# Antibody Fv designs against a Chloroflexota copper chaperone

The target is a copper chaperone from a Chloroflexota bacterium: MWSKTFKVVDICCNNCVQIVKYQVGQVDGVTGVEVDVRTKKVTVQWRTPATWQQIGSRLEESGYPPGPELL

The starting Fv, numbered sequentially along each chain: VH: EVQLVQSGAELKKPGESLKISCKASGYDTTSRWLVWVRQMPGEGLEWMGSIFPSSSNFRYSLSFEGRVTFSVDKSTTTAYLQWSSLKVSDSAIYYCARAPKPSGGGAVLDPWGQGTLVTVSS VL: DIVMTQSPSSLSASVGDRVTITCRASQSVFFSLNWYQQKPGKAPKVLIYAASNLQSGIPSRFSGSGSGSHFTLTISSLQPEDFATYYCQETLNYAGVTFGQGTKVEIK

Folding the sequences together gives this model.
Amino acid sequence: MWSKTFKVVDICCNNCVQIVKYQVGQVDGVTGVEVDVRTKKVTVQWRTPATWQQIGSRLEESGYPPGPELL
Amino acid sequence: EVQLVQSGAELKKPGESLKISCKASGYDTTSRWLVWVRQMPGEGLEWMGSIFPSSSNFRYSLSFEGRVTFSVDKSTTTAYLQWSSLKVSDSAIYYCARAPKPSGGGAVLDPWGQGTLVTVSS
Amino acid sequence: DIVMTQSPSSLSASVGDRVTITCRASQSVFFSLNWYQQKPGKAPKVLIYAASNLQSGIPSRFSGSGSGSHFTLTISSLQPEDFATYYCQETLNYAGVTFGQGTKVEIK
């Protein structure tokens, strides 16, 4: 089980939150997605077969590219 | 000001190669998607594919994969659309458009380039 | 892939009429639905973004509503300059952008 927290500066509202949760959740192996719209922080939890590269690529393709990892 | 300026109209014959351009200015081109759209005469808008310059992420529509090639020159902030062998059915207007940062949960295509008319006839 | 279906494909109306165009998505796109106007020989122009937000410089007679999989563009009082084709477009991600097939609006 892996976890990563990062900032997505382009998150601005509830619809942005819904899009990010939907898109990341489509990656097979993602077990949790938490988004804080106020801080723009996203926490993703996953297991095999999901990889960070797949999660990051999905975020980029949705128009919400991840920033550097936090914590 | 944000601008997308496309190369001029082209008159070609079947089998010829072609490379058309979309020059972007007025924004950070490396961090935003750029989209290619085809419009055949009298028809609607058809997504061809998208480019994310900073990661060189090129996504093609299934209808166009293997039939066209995208490329980017970051130093001139210019995107390219290329055919190796044109067909008469490639006659259309081709637009590029910018996807600015998402606003209110959706990325709008704005601005659009003026379009490049490509005519392929024997 | 998401399929976007517009209706009607064309319509004729008089100046001053209320015009309604609908767009249905094959799955939820949440609020990520845009509307464009295209006049002959011109590039498309955005009217409405994120389902209901009026783009700067667009007349207030244009409005959008809906969410999920069903959306509506309304022109409250059709003007002669509103002769055009209108497209909806989903933007869930840029690896799969989809436009509706368009609605041609003709002025009687």

All structures and binding effects described here are computed, and none has been measured.

## The VH loops

The first design, VH Asn57→Tyr + VH Ser103→Ile, scores level with the starting template. Asn57 only grazes target Ser57, Glu60 and Glu61, and Ser103 grazes target Cys12. The variant cannot be placed reliably, so what the larger side chains do is unknown.

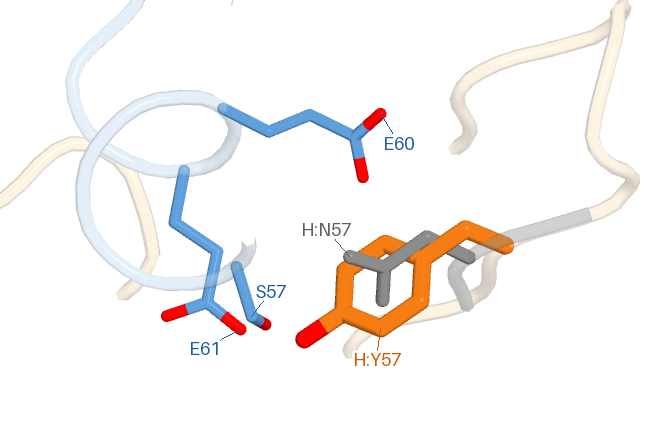
VH Asn57→Tyr overlaid on the template's pose near target Ser57, Glu60 and Glu61, with the old side chain gray, the new one orange and target residues blue. Only one of the repeated predictions is pictured each time, with dashes for its possible hydrogen bonds; the description keeps to bonds found in a majority of the models.

VH Trp33→Tyr leaves predicted affinity about unchanged. Both rings hydrogen-bond to the backbone of target Glu60, but tyrosine gives up tryptophan's packing against Glu60 and Glu61. Shifts in neighbouring contacts may compensate. Trp33 stays.

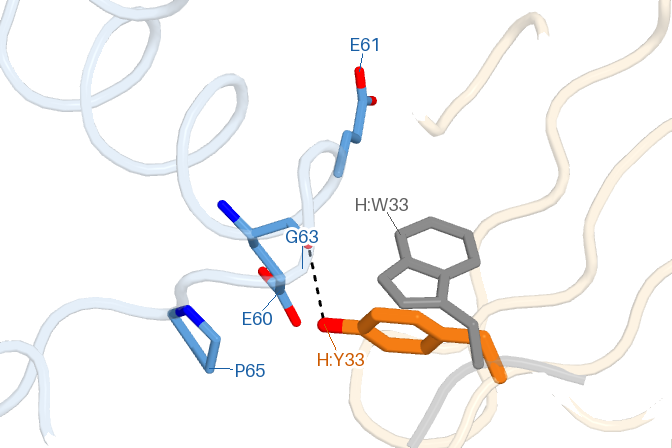
VH Trp33→Tyr with target Glu60, Glu61, Gly63 and Pro65.

With VH Ser55→Gly, the modelled interaction is about as strong as before. The serine's hydrogen bond to target Glu60 disappears, as does VH Phe52's packing there, suggesting that these contacts contribute little. The template is unchanged.

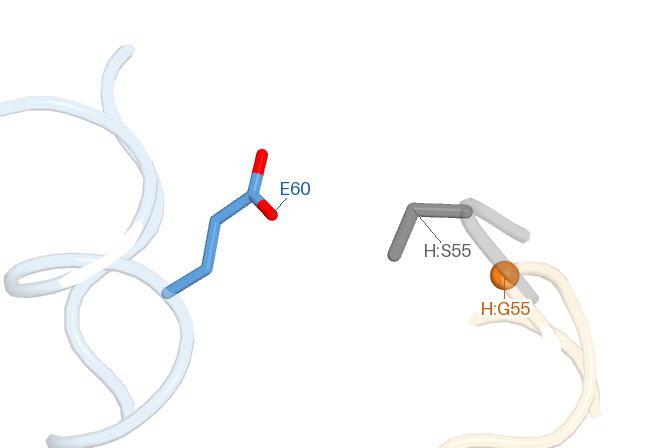
VH Ser55→Gly beside target Glu60.

## The VL loops and the target's helices

VL Leu92→Glu + VL Ala95→Tyr scores below the template and is dropped. In the template, Leu92 hydrogen-bonds through its backbone to target Gln23, and Ala95 rests against target Glu61. Added charge or added bulk could be responsible, but the new pose is uncertain and neither substitution is tested alone.

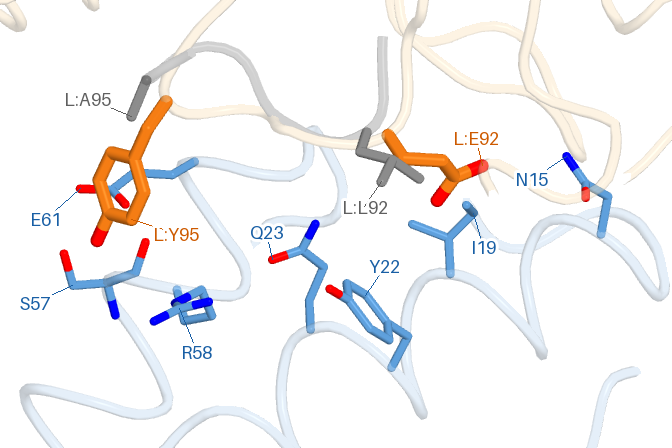
VL Leu92→Glu + VL Ala95→Tyr overlaid on the template's pose, with target Asn15, Ile19, Tyr22, Gln23, Ser57, Arg58 and Glu61.

Predicted affinity decreases with VL Phe30→Arg. The phenylalanine lies against target Gln18, Ile19 and Tyr22, an uncharged helical surface that plausibly suits a flat, nonpolar ring better than a flexible cation. No dependable pose emerges for arginine, and Phe30 stays.

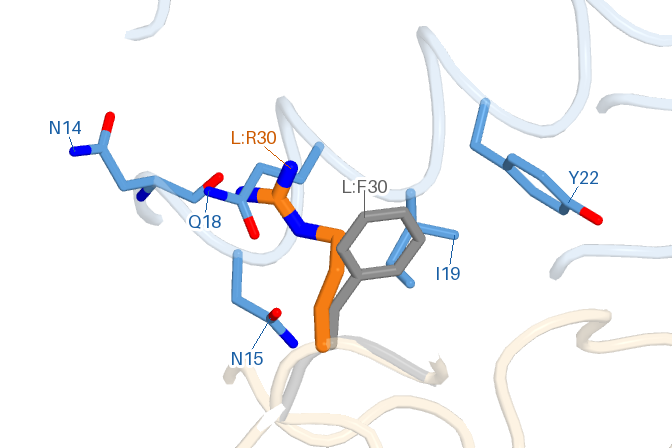
VL Phe30→Arg overlaid on the template's pose, with target Asn14, Asn15, Gln18, Ile19 and Tyr22.

## Around target Asp10, Cys12 and Glu60

VH Phe52→Tyr makes no appreciable difference to predicted affinity and is not adopted. Either ring packs against target Glu60, and the added hydroxyl finds no hydrogen-bond partner on the target.

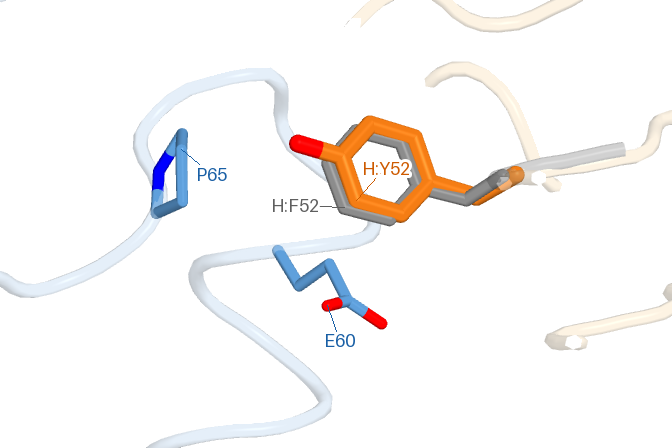
VH Phe52→Tyr with target Glu60 and Pro65.

The modelled interaction gets stronger with VH Ser103→Arg, which becomes the template. Serine brushes target Cys12, while arginine makes no lasting target contact. Elsewhere, VH Trp33 moves its hydrogen bond from the backbone of target Glu60 to that of Glu61, VH Ser55 releases Glu60, and VL Leu92 settles against target Tyr22. Arginine may act through loop shape or long-range attraction to the target's acidic residues, but the contacts do not settle this.

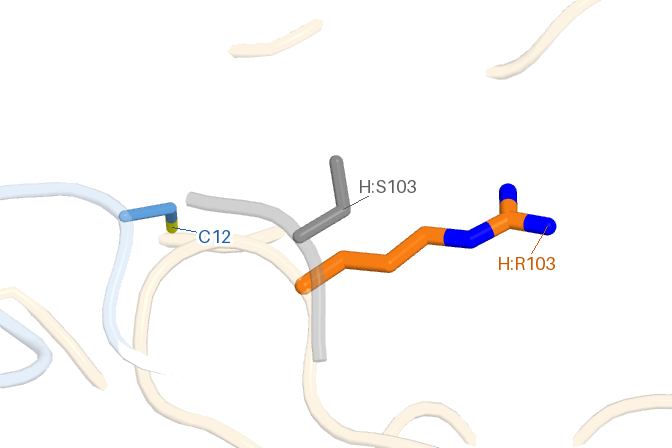
VH Ser103→Arg near target Cys12.

VL Tyr94→Phe scores above this template and replaces it. Tyrosine packs against target Ser62, whereas phenylalanine forms a backbone-to-backbone hydrogen bond with target Glu61, as Tyr94 does in the starting design. VH Arg32 regains its starting salt bridge to target Asp10, and VH Trp33 returns to Glu60, although VH Asn57 loses a hydrogen bond to Glu61. Since a backbone bond needs no particular side chain, removing the hydroxyl probably helps by changing how the loop sits.

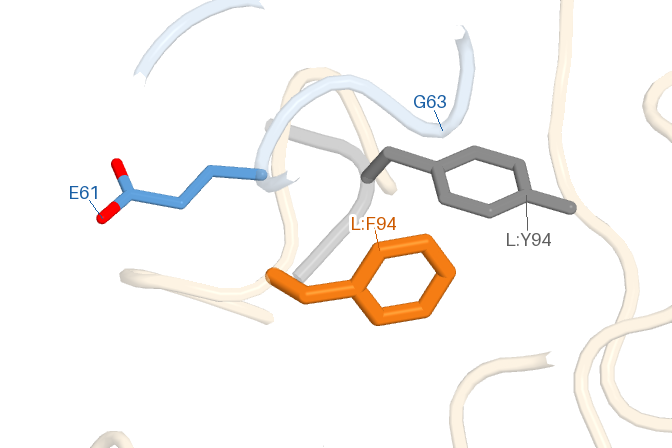
VL Tyr94→Phe with target Glu61 and Gly63, the earlier binder overlaid on the new pose.

Predicted affinity decreases sharply with VH Gly105→Arg. Glycine lies lightly against target Cys12, Cys13, Asn15, Cys16, Ile19 and Tyr64, while arginine holds no steady contact. The VH Arg32 salt bridge to target Asp10 and the VH Gly104 backbone bond to target Asn15 both go. A long side chain probably cannot fit where the loop runs so close to the target. Gly105 stays.

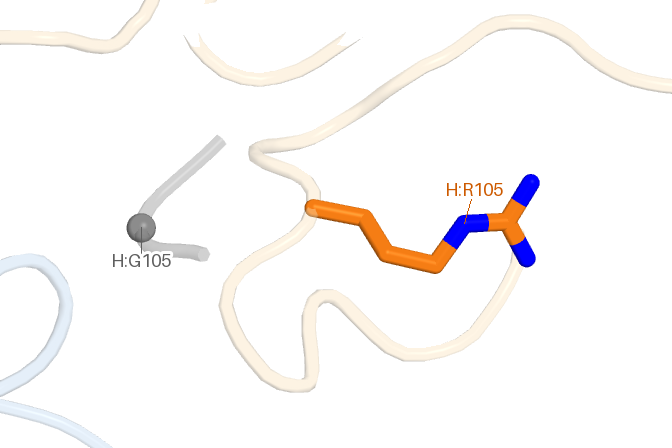
VH Gly105→Arg, with the earlier binder overlaid on the new pose and no target residue near enough to draw.

VH Pro102→Lys scores far below the template and is discarded. Proline packs against target Asp10 and Tyr64, but lysine keeps only Tyr64. Despite its charge, it forms no salt bridge to Asp10, and the one from VH Arg32 is lost. Proline's rigid ring likely holds CDR-H3 in a shape that fits this patch.

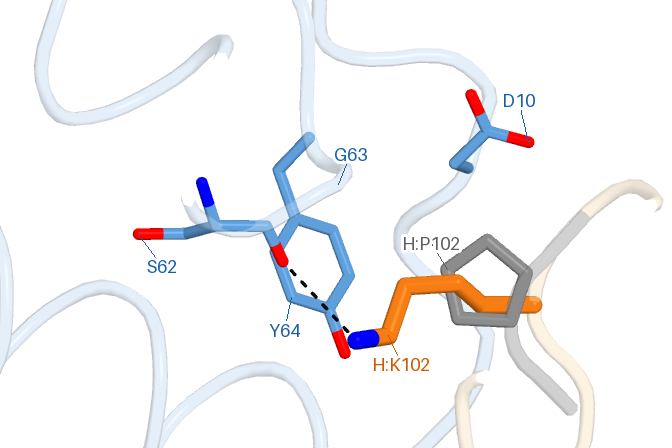
VH Pro102→Lys with target Asp10, Ser62, Gly63 and Tyr64.

## CDR-L3 and CDR-H2

With VL Asn93→Val, the modelled interaction gets weaker. Asparagine hydrogen-bonds to target Gln23 and packs against Glu61. Valine has no polar side-chain group and merely skims target Tyr22 and Gln23. CDR-L1 gains hydrogen bonds to target Asn15, but VH Arg32 and Trp33 lose their hold on target Asp10 and Glu60, respectively. Asn93 stays.

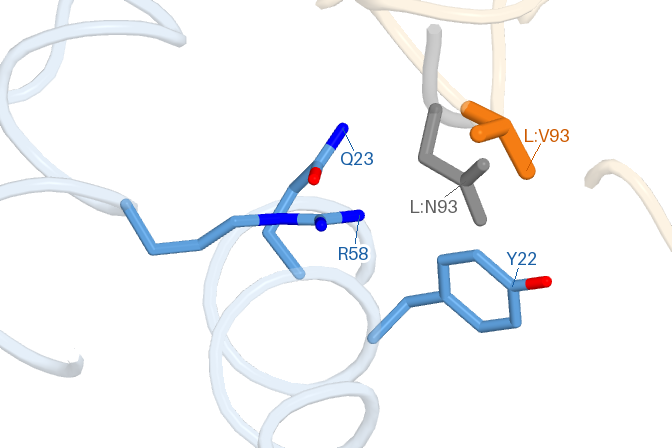
VL Asn93→Val with target Tyr22, Gln23 and Arg58, the earlier binder overlaid on the new pose.

VH Ser55→Asp + VL Asn93→Ser scores about even with the template and is not kept. Asp55 trades a hydrogen bond to target Glu60 for a like charge beside it, and Ser93 loses the bond to target Gln23. New contacts, including a VH Gly105 backbone bond to target Asn15, may offset this. The lost Gln23 bond therefore may not fully explain valine's result, and valine's nonpolar, branched shape could also matter.

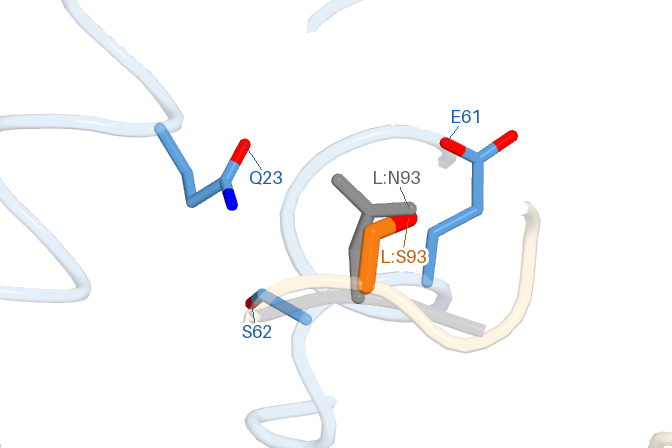
VL Asn93→Ser with target Gln23, Glu61 and Ser62.

## CDR-H2, CDR-L1 and CDR-H3

Predicted affinity increases with VH Phe52→Tyr + VL Ser32→Ala, and both are carried forward. Tyr52 packs against target Glu60 and Pro65 just as phenylalanine does. Ser32 grazes target Ile19, and alanine has no steady contact, so the contacts leave the gain unexplained. Tyr52 alone is neutral on an earlier template, which hints at Ala32 or the combination, but Ala32 is never tested alone.

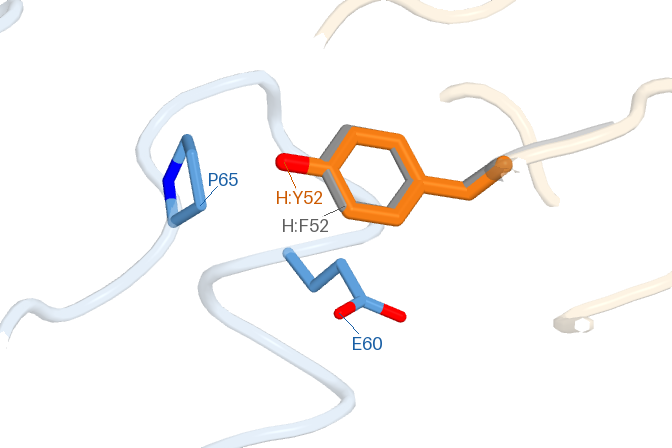
VH Phe52→Tyr with target Glu60 and Pro65.

The reversion VH Arg103→Ser scores below the template. Neither residue touches the target consistently, and the packing that VH Lys101 gains against target Asp10 does not make up the loss. Arginine is thus favored in both backgrounds, apparently indirectly, and it stays.

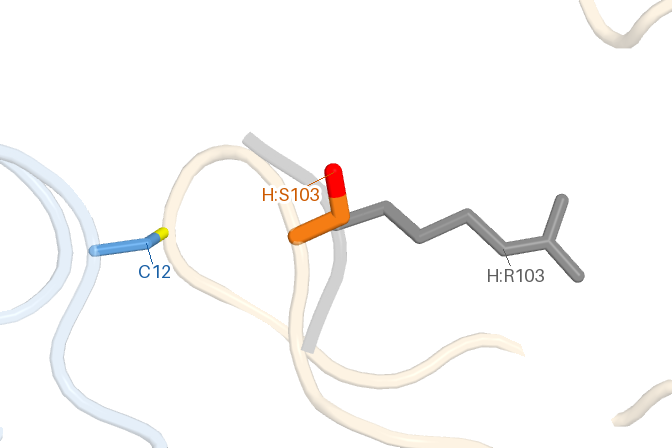
VH Arg103→Ser near target Cys12.

VH Ala107→Gly makes the modelled interaction stronger and is adopted. Neither residue has a stable target contact. Glycine may let CDR-H3 take a more suitable backbone conformation, though the contacts offer no evidence either way.

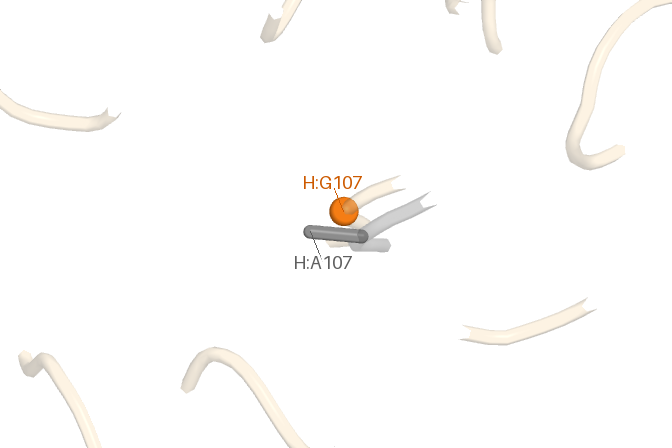
VH Ala107→Gly, with no target residue near enough to draw.

## The complete interface

The best design carries VH Phe52→Tyr + VH Ser103→Arg + VH Ala107→Gly + VL Ser32→Ala + VL Tyr94→Phe. It scores far above the start, with moderate confidence in its predicted interface.

Its sequence: VH: EVQLVQSGAELKKPGESLKISCKASGYDTTSRWLVWVRQMPGEGLEWMGSIYPSSSNFRYSLSFEGRVTFSVDKSTTTAYLQWSSLKVSDSAIYYCARAPKPRGGGGVLDPWGQGTLVTVSS VL: DIVMTQSPSSLSASVGDRVTITCRASQSVFFALNWYQQKPGKAPKVLIYAASNLQSGIPSRFSGSGSGSHFTLTISSLQPEDFATYYCQETLNFAGVTFGQGTKVEIK

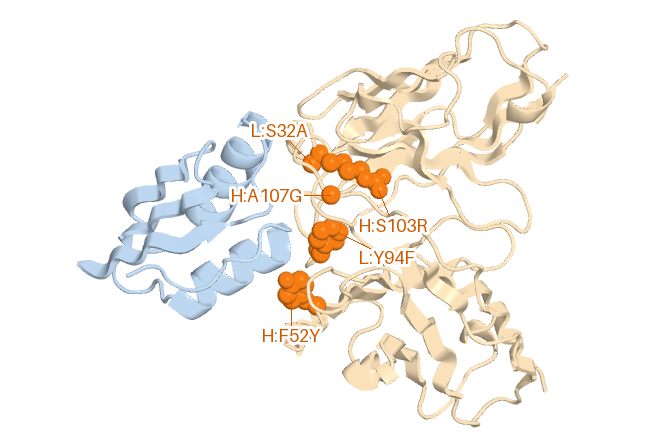
The final complex, with the target pale blue, the binder pale orange and side chains that differ from the start as orange spheres.

Around target Asp10 and Tyr64, the predictions favor a positive VH Arg32 for the salt bridge, a rigid VH Pro102, and glycine at VH 105, whose backbone bonds to Tyr64 in the final model. Further along this loop, they prefer arginine at VH 103 and glycine at VH 107, although neither grips the target.

Target Glu60 and Glu61 are met by aromatic rings at VH 33 and 52, hydrogen bonds from VH Ser55 and Asn57, a salt bridge from VH Arg59, and the backbone of VL 94, where phenylalanine is preferred to tyrosine. VH 33, 52 and 55 tolerate some variation. On the helical face from target Asn15 to Gln23, the models favor nonpolar rings, with VL Phe30 on Gln18 and Tyr22 and VL Phe31 on Asn15 and Ile19, alongside a small polar residue at VL 93 near Gln23.

The predictions argue most strongly against long, charged side chains at VH 102 and 105. They also disfavor arginine at VL 30, valine at VL 93, and VL Glu92 paired with VL Tyr95.